# Mutations in a minibinder against 4-hydroxyphenylpyruvate dioxygenase

The target was 4-hydroxyphenylpyruvate dioxygenase, represented by this sequence: MNITNIDHIGIAVINLEKSIKFYEEVLGLKCCKIEEVKDQKARTAFFQIGESKIELLESTDEDGPIGKFIAKRGEGIHHIALKSRNLEESLAELKSKSVKLIDESPRKGADGMDIAFIHPKSANGVLIEMCN

The minibinder started out as: SARARREQLRSDLVEFMNQLARYGRQGDVRNAEVYRRKSRGVLSEQAAMVAASPTGTPHQARSIRSGRKLVKRMFQRALERQ

In silico complex, binder last:
């Protein structure tokens, strides 16, 4: 298992512009870009902090993963992403340990990164993304 | 100013929807209804501002539609847990 760093923390927000203002004006961070990620049905704002990013996720569709999260829990941390040197090898190892996966093989995420989700039951109720 | 009003509406929406989600989880239909109405009021005013703006954008309209649907879903949870 070749996990090297936290790649990002995804935070579900109700209003992207209000949340960007907090991160920029109160925390003094800089929004690097805003991207609509169709597969996640979210508008996403990126804030680089060292080797890690904060990703603010505003739902564009109530039936998408961010919309469902907000309807159930309100705003908050949606997922934590862990960077792997070799995502396919990491997934194979997780399968060999009988870890419950949402994604059995990599799929495309933001910025064209390969990602795969671990089921929250395996991780204390936290949605873990493996990315490369 | 219009900018100040937009910012206040965004802040109000976030506050009211988070309270609606909280009361929805608790099955507190009375308080959930209060924040459902408050949230829908803010969304209606936001919609009016977008409609009056020559620079309105598709993502603003989509966000308002999504917000209305989320408010409905949050309130339904209160009814289910009552």
């Amino acid at each position: 298992m070749n996990i090297t760093n936290i790649d990002h923390i995804g935070i579900a927000v109700i209003n992207l512009e209000k949340s960007i203002k907090f991160y920029e004006e109160v925390l003094g961070l800089k929004c690097c870009k805003i991207e609509e990620v169709k597969d996640q049905k979210a508008r996403t704002a990126f804030f680089q902090i060292g080797e890690s990013k904060i990703e603010l996720l505003e739902s564009t569709d109530e039936d998408g993963p961010i919309g469902k999260f907000i309807a159930k829990r309100g705003e908050g941390i949606h997922h934590i992403a862990l960077k792997s040197r070799n995502l396919e090898e990491s997934l194979a190892e997780l399968k060999s340990k009988s870890v419950k996966l949402i994604d059995e093989s990599p799929r495309k995420g933001a910025d064209g990164m390969d990602i795969a989700f671990i089921h929250p039951k395996s991780a204390n109720g936290v949605l873990i993304e493996m990315c490369n | 100013s219009a900018r100040a009003r937009r910012e206040q509406l965004r802040s109000d929406l976030v506050e009211f929807m988070n309270q609606l989600a909280r009361y929805g989880r608790q099955g507190d239909v009375r308080n959930a209804e209060v924040y459902r109405r408050k949230s829908r009021g803010v969304l209606s005013e936001q919609a009016a501002m977008v409609a009056a703006s020559p620079t309105g954008t598709p993502h603003q309209a989509r966000s308002i539609r999504s917000g209305r649907k989320l408010v409905k879903r949050m309130f339904q949870r209160a009814l289910e847990r009552q």

All structures and binding effects here were predicted by computer rather than measured.

## Trial 1: R10->H

We begin on binder helix 1, where R10 rested against target N15 and E17. Once R10->H was introduced, the predicted interaction weakened. The variant could not be placed reliably on the target, so its contacts offered no explanation. The starting design remained the parent sequence, the one on which the next mutation was made.

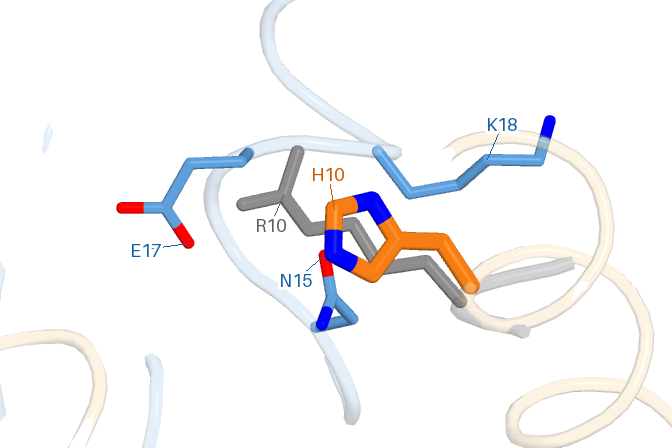
R10->H is shown with the old side chain in gray, the new one in orange and target N15, E17 and K18 in blue. In every panel, a dashed line is a polar contact in that particular model; the text counts only contacts that most of the models share.

## Trial 2: S63->T

Over on helix 3, binder S63 made a hydrogen bond to target E58. With S63->T, the modelled complex seemed about as tightly bound, and the parent sequence kept serine. Threonine also has a hydroxyl and might have served the same purpose, but its position was too uncertain to tell.

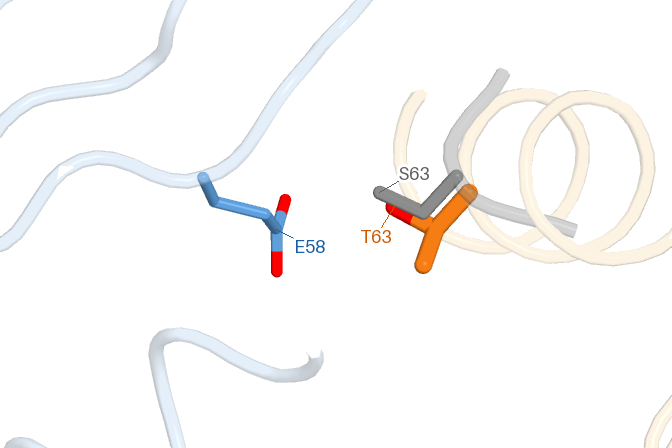
S63->T is shown beside target E58.

## Trial 3: S11->E

Binder S11, on helix 1, lay against target K18. S11->E was expected to leave binding roughly as it was, and it was not carried forward. You might imagine a glutamate pairing with that lysine, but there was no dependable structure to support such a salt bridge.

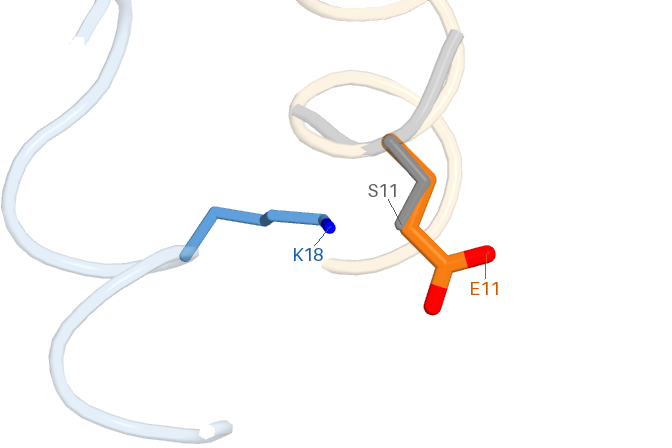
S11->E appears with target K18.

## Trial 4: R62->P

On helix 3, binder R62 formed a salt bridge with E36, on a target strand. Once R62->P went in, the computed interaction weakened, so arginine stayed. The binding geometry was unresolved, but proline cannot supply the charge and tends to disrupt helices, and either could have mattered.

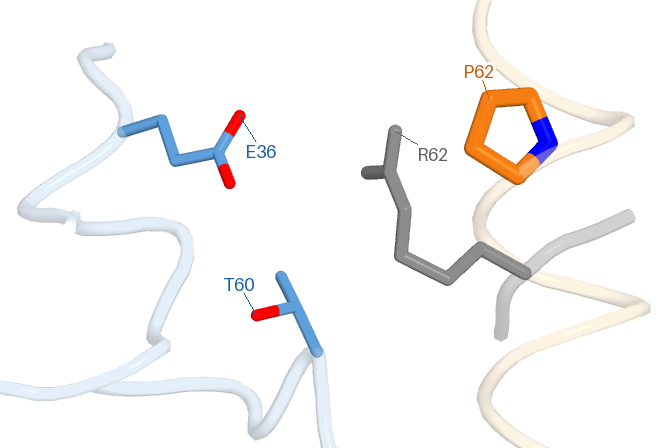
R62->P is drawn with target E36 and T60.

## Trial 5: L70->H

Further along helix 3, binder L70 nestled against target E62, G67 and A71. With L70->H, the complex seemed more loosely bound in the prediction, and the mutation was dropped. No trustworthy arrangement emerged, though a polar ring was plausibly a poor substitute for leucine against glycine and alanine.

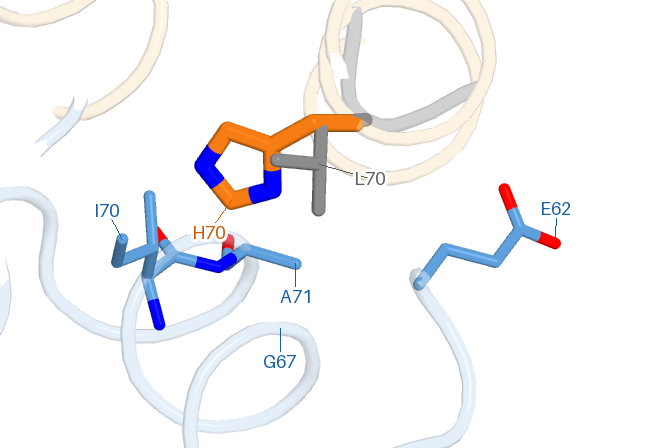
L70->H is overlaid on the earlier design's pose, with target E62, G67, I70 and A71.

## Trial 6: R77->Q

Near the end of helix 3, binder R77 leaned on target K72. R77->Q was expected to weaken binding, and the parent sequence was unchanged. Notice that removing a positive charge next to a lysine did not automatically help. Without a reliable placement, the reason remained open.

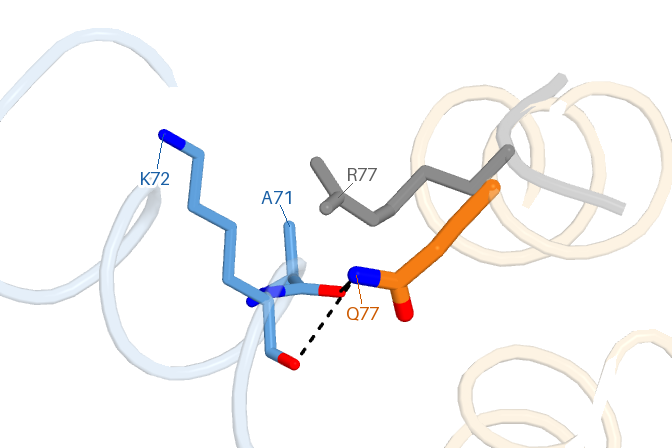
R77->Q is shown near target A71 and K72.

## Trial 7: R10->A

This trial returned to binder R10, on helix 1, which still touched target N15 and E17. Once R10->A was introduced, the predicted interaction strengthened, and this variant became the parent sequence.

The alanine only grazed target N15 and K18, while binder R25 gained a contact with target K72. Since histidine had fared worse than arginine, size alone was no explanation. Perhaps a small, helix-favoring residue let the helix settle, whereas a flexible arginine was merely tolerated and a rigid ring fitted awkwardly.

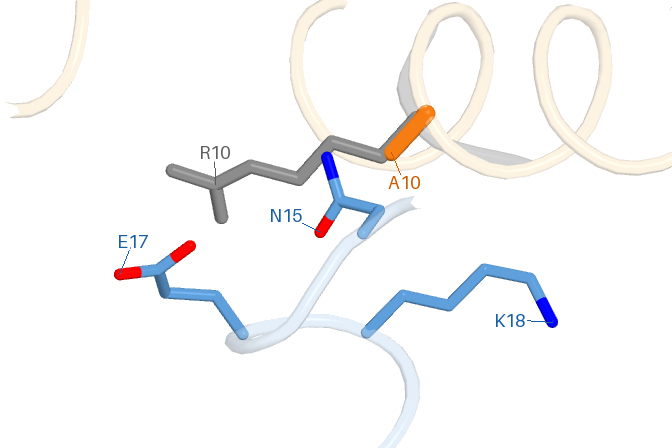
R10->A appears with target N15, E17 and K18.

## Trial 8: G67->K

Binder G67, in helix 3, had no consistent contact with the target. With G67->K, the modelled complex seemed far more loosely bound, and glycine was retained. The variant had no well-defined binding mode. Because this position lay between binder S63 and L70 on the contacting face, my inference is that a long side chain had no room.

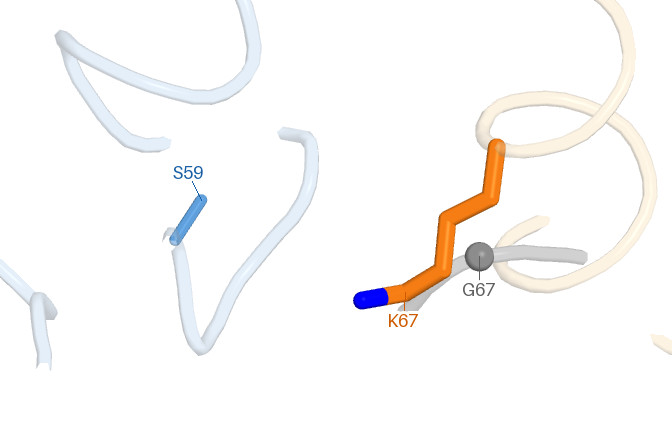
G67->K is drawn beside target S59.

## Trial 9: R73->G

Binder R73, on helix 3, made a salt bridge with target D63, hydrogen-bonded to the backbone of target E62, and lay against target E62 and A71. R73->G was expected to weaken binding and was set aside. Although the resulting structure was uncertain, glycine presumably gave up those side-chain contacts and may also have loosened the helix.

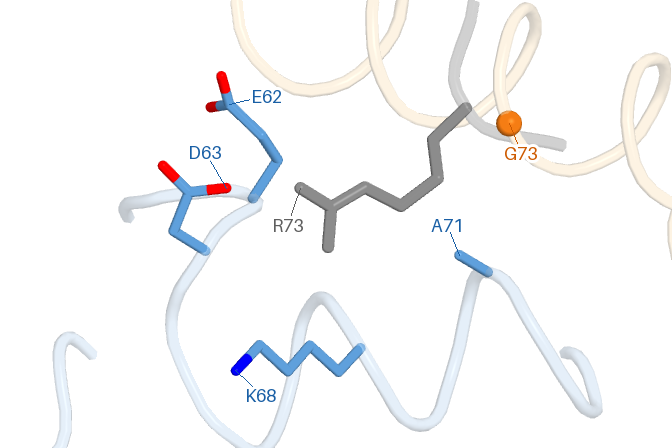
R73->G is shown with target E62, D63, K68 and A71.

## Trial 10: A21->K

On helix 1, binder A21 lightly brushed the target stretch from I70 to G74. Once A21->K was made, the computed interaction weakened greatly, so the parent sequence kept alanine. The variant could not be positioned with confidence. Crowding seemed a likely cause, possibly compounded by repulsion from target K72 and R73.

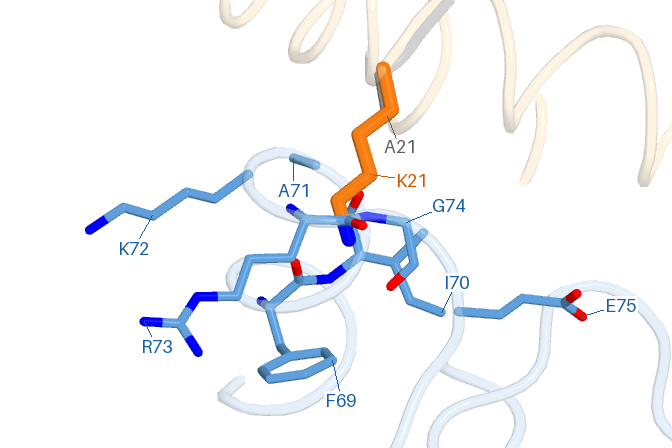
A21->K is overlaid on the earlier design's pose, with target F69, I70, A71, K72, R73, G74 and E75.

## Trial 11: R77->N

That brings us back to binder R77, the helix 3 residue that rested on target K72. With R77->N, the predicted complex seemed more tightly bound, and the mutation joined R10->A in the parent sequence.

The asparagine hydrogen-bonded to the backbone of target A71, although binder R73 lost its hydrogen bond and packing with target E62. Recall that glutamine, with the same amide on a longer arm, had fared worse in the starting design. This suggested that reach mattered, with the shorter side chain putting its amide where the backbone could meet it.

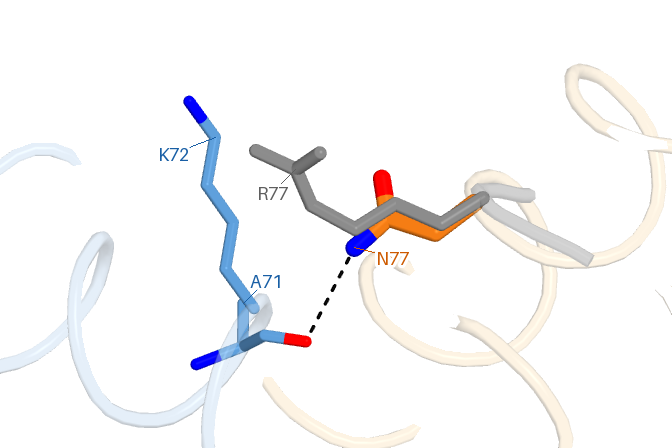
R77->N appears beside target A71 and K72.

## Trial 12: S66->V

Binder S66, in helix 3, hydrogen-bonded to the backbone of target S59 and touched target T60. S66->V was expected to improve binding greatly, and it was carried into the parent sequence.

Valine gave up that hydrogen bond but fitted against the target loop at T60, D61 and E62. Binder K69 gained a salt bridge with target E62, and binder R73 recovered its bond to that residue's backbone, though binder R62 came close to the like-charged target R43. The likely lesson was that even a polar loop offers surface for a compact nonpolar group to cover.

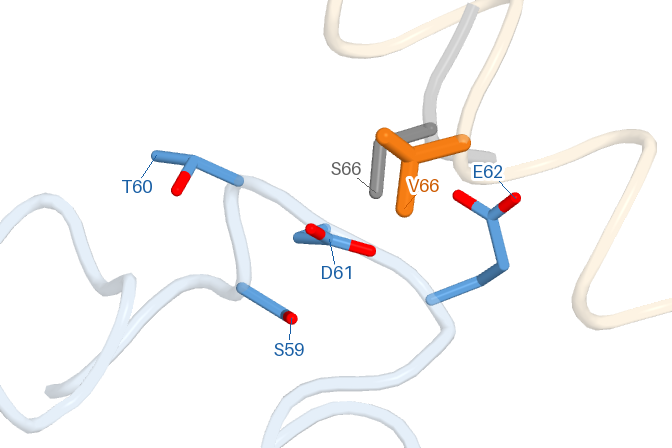
S66->V is drawn with target S59, T60, D61 and E62.

## Trial 13: E7->D

Early in helix 1, binder E7 formed a salt bridge with target K21. Once E7->D was introduced, the predicted interaction persisted essentially unaltered, and glutamate stayed. Aspartate made the same bridge, so the charge apparently did its job at either length.

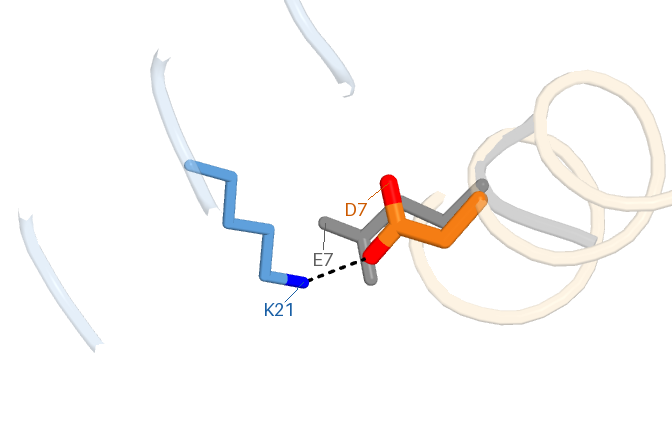
E7->D is shown with target K21.

## Trial 14: R73->K

On helix 3, binder R73 engaged target E62, D63 and A71. With R73->K, the modelled complex seemed about as tightly bound, and the parent sequence kept arginine. Lysine preserved the packing and the salt bridge to target D63, but not the backbone hydrogen bond. Taken with the glycine result, this suggested that a long, positive side chain counted for more than that bond.

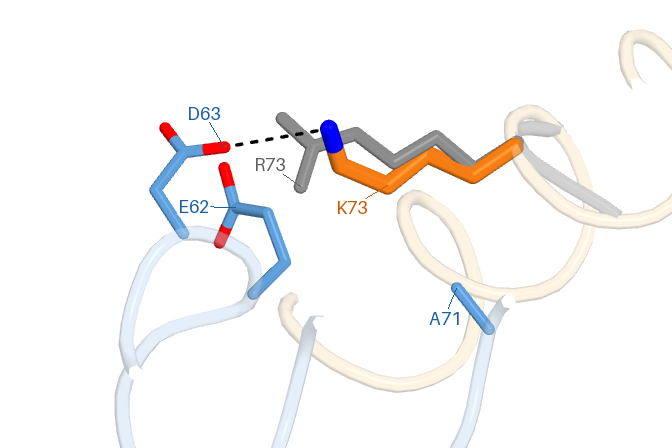
R73->K appears with target E62, D63 and A71.

## Trial 15: N18->L

Binder N18, on helix 1, lay against target E75 and hydrogen-bonded to both its side chain and its backbone. N18->L was expected to weaken binding and was not kept. Leucine touched target I14, G74 and E75 but could not make those bonds, and binder R73 lost its hold on target E62. The added packing probably failed to repay the lost polar contacts.

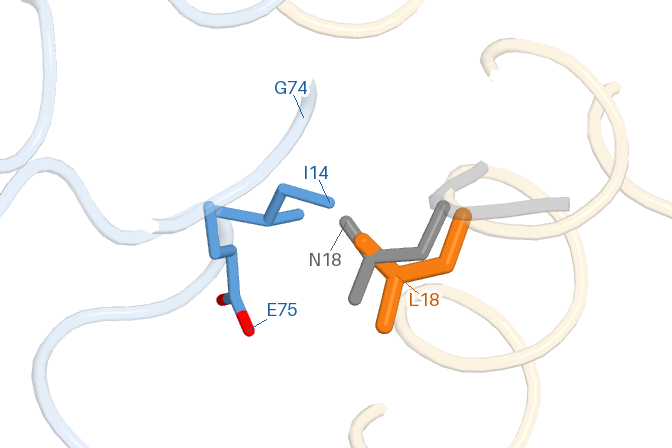
N18->L is drawn near target I14, G74 and E75.

## Trial 16: V14->K

One turn earlier on helix 1, binder V14 sat against target I14 and K18. Once V14->K went in, the computed interaction weakened, and valine was retained.

Lysine kept both neighbors and even added a salt bridge with target E75, while binder A10 replaced binder S11 in packing against target K18. The contacts alone did not explain the loss. Possibly, putting a charge beside an isoleucine and another lysine cost more than the bridge returned.

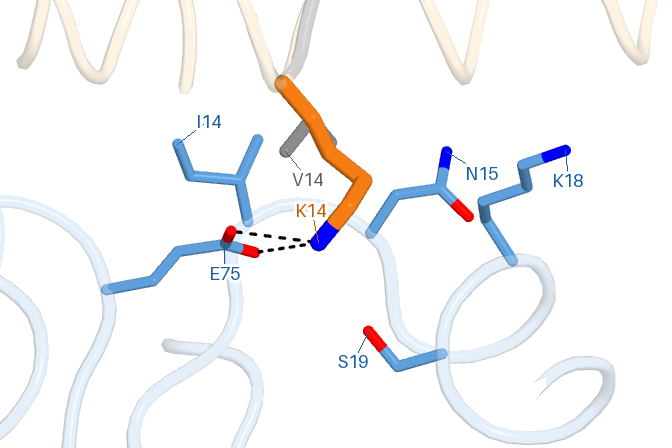
V14->K is shown with target I14, N15, K18, S19 and E75.

## Trial 17: V66->R

In helix 3, binder V66 covered target T60, D61 and E62. With V66->R, the predicted complex seemed far more loosely bound, so valine stayed. Arginine kept only the contact with target T60. Binder R62 lost its salt bridge to target E36 and its packing with target T60, while binder R25 gained packing with target R73. Despite the acidic neighborhood, arginine was probably too bulky for a space that had accepted serine and favored valine.

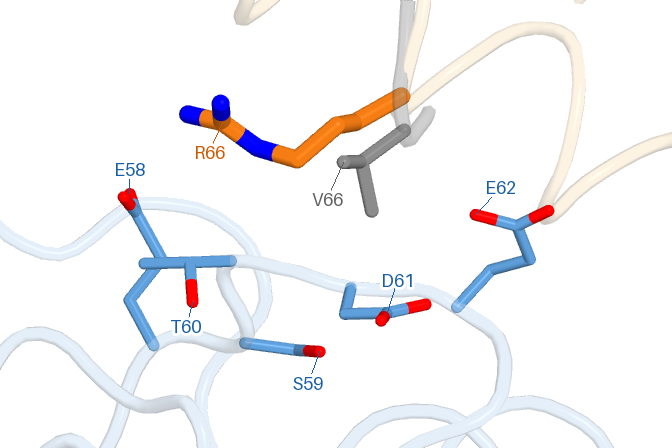
V66->R appears with target E58, S59, T60, D61 and E62.

## R10->A + S66->V + R77->N

The best design of the series carried R10->A + S66->V + R77->N. It was predicted to bind far better than the start, with a confidently modelled interface.

Its sequence was: SARARREQLASDLVEFMNQLARYGRQGDVRNAEVYRRKSRGVLSEQAAMVAASPTGTPHQARSIRVGRKLVKRMFQNALERQ

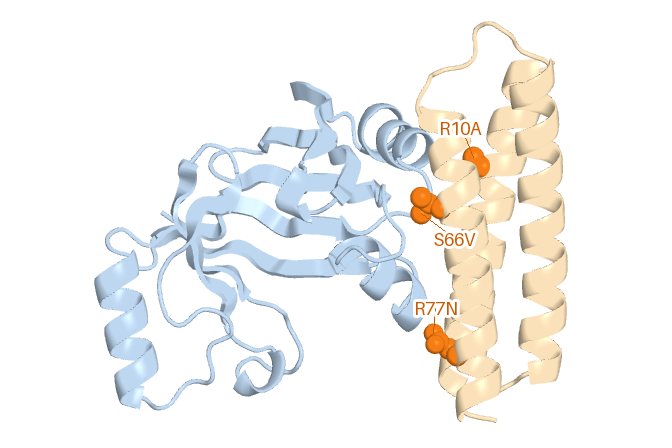
The whole final complex is shown with the target in pale blue, the binder in pale orange and the side chains of R10->A + S66->V + R77->N as orange spheres.

So what did this target want from a binder? On helix 3, the predictions favored a compact nonpolar V66 against the target's T60 to E62 loop, and a short amide, N77, reaching the backbone of target A71. Binder L70 and M74 supplied nonpolar packing. Around them, binder R62, R65, K69 and R73 paired with the target's acidic E36, E62 and D63, and lysine served about as well at binder position 73.

On helix 1, the predictions favored a small A10, a nonpolar V14 joining binder M17 against target I14, and an N18 able to hydrogen-bond with target E75. Either acidic residue at binder position 7 suited target K21.

The predictions argued most strongly against long, positive side chains at binder positions 21, 66 and 67, where space seemed tight. They also disfavored histidine at 10 or 70, lysine at 14, leucine at 18, proline at 62, glycine at 73 and glutamine at 77. Overall, they favored matching the target's charges only where the side chain also fitted.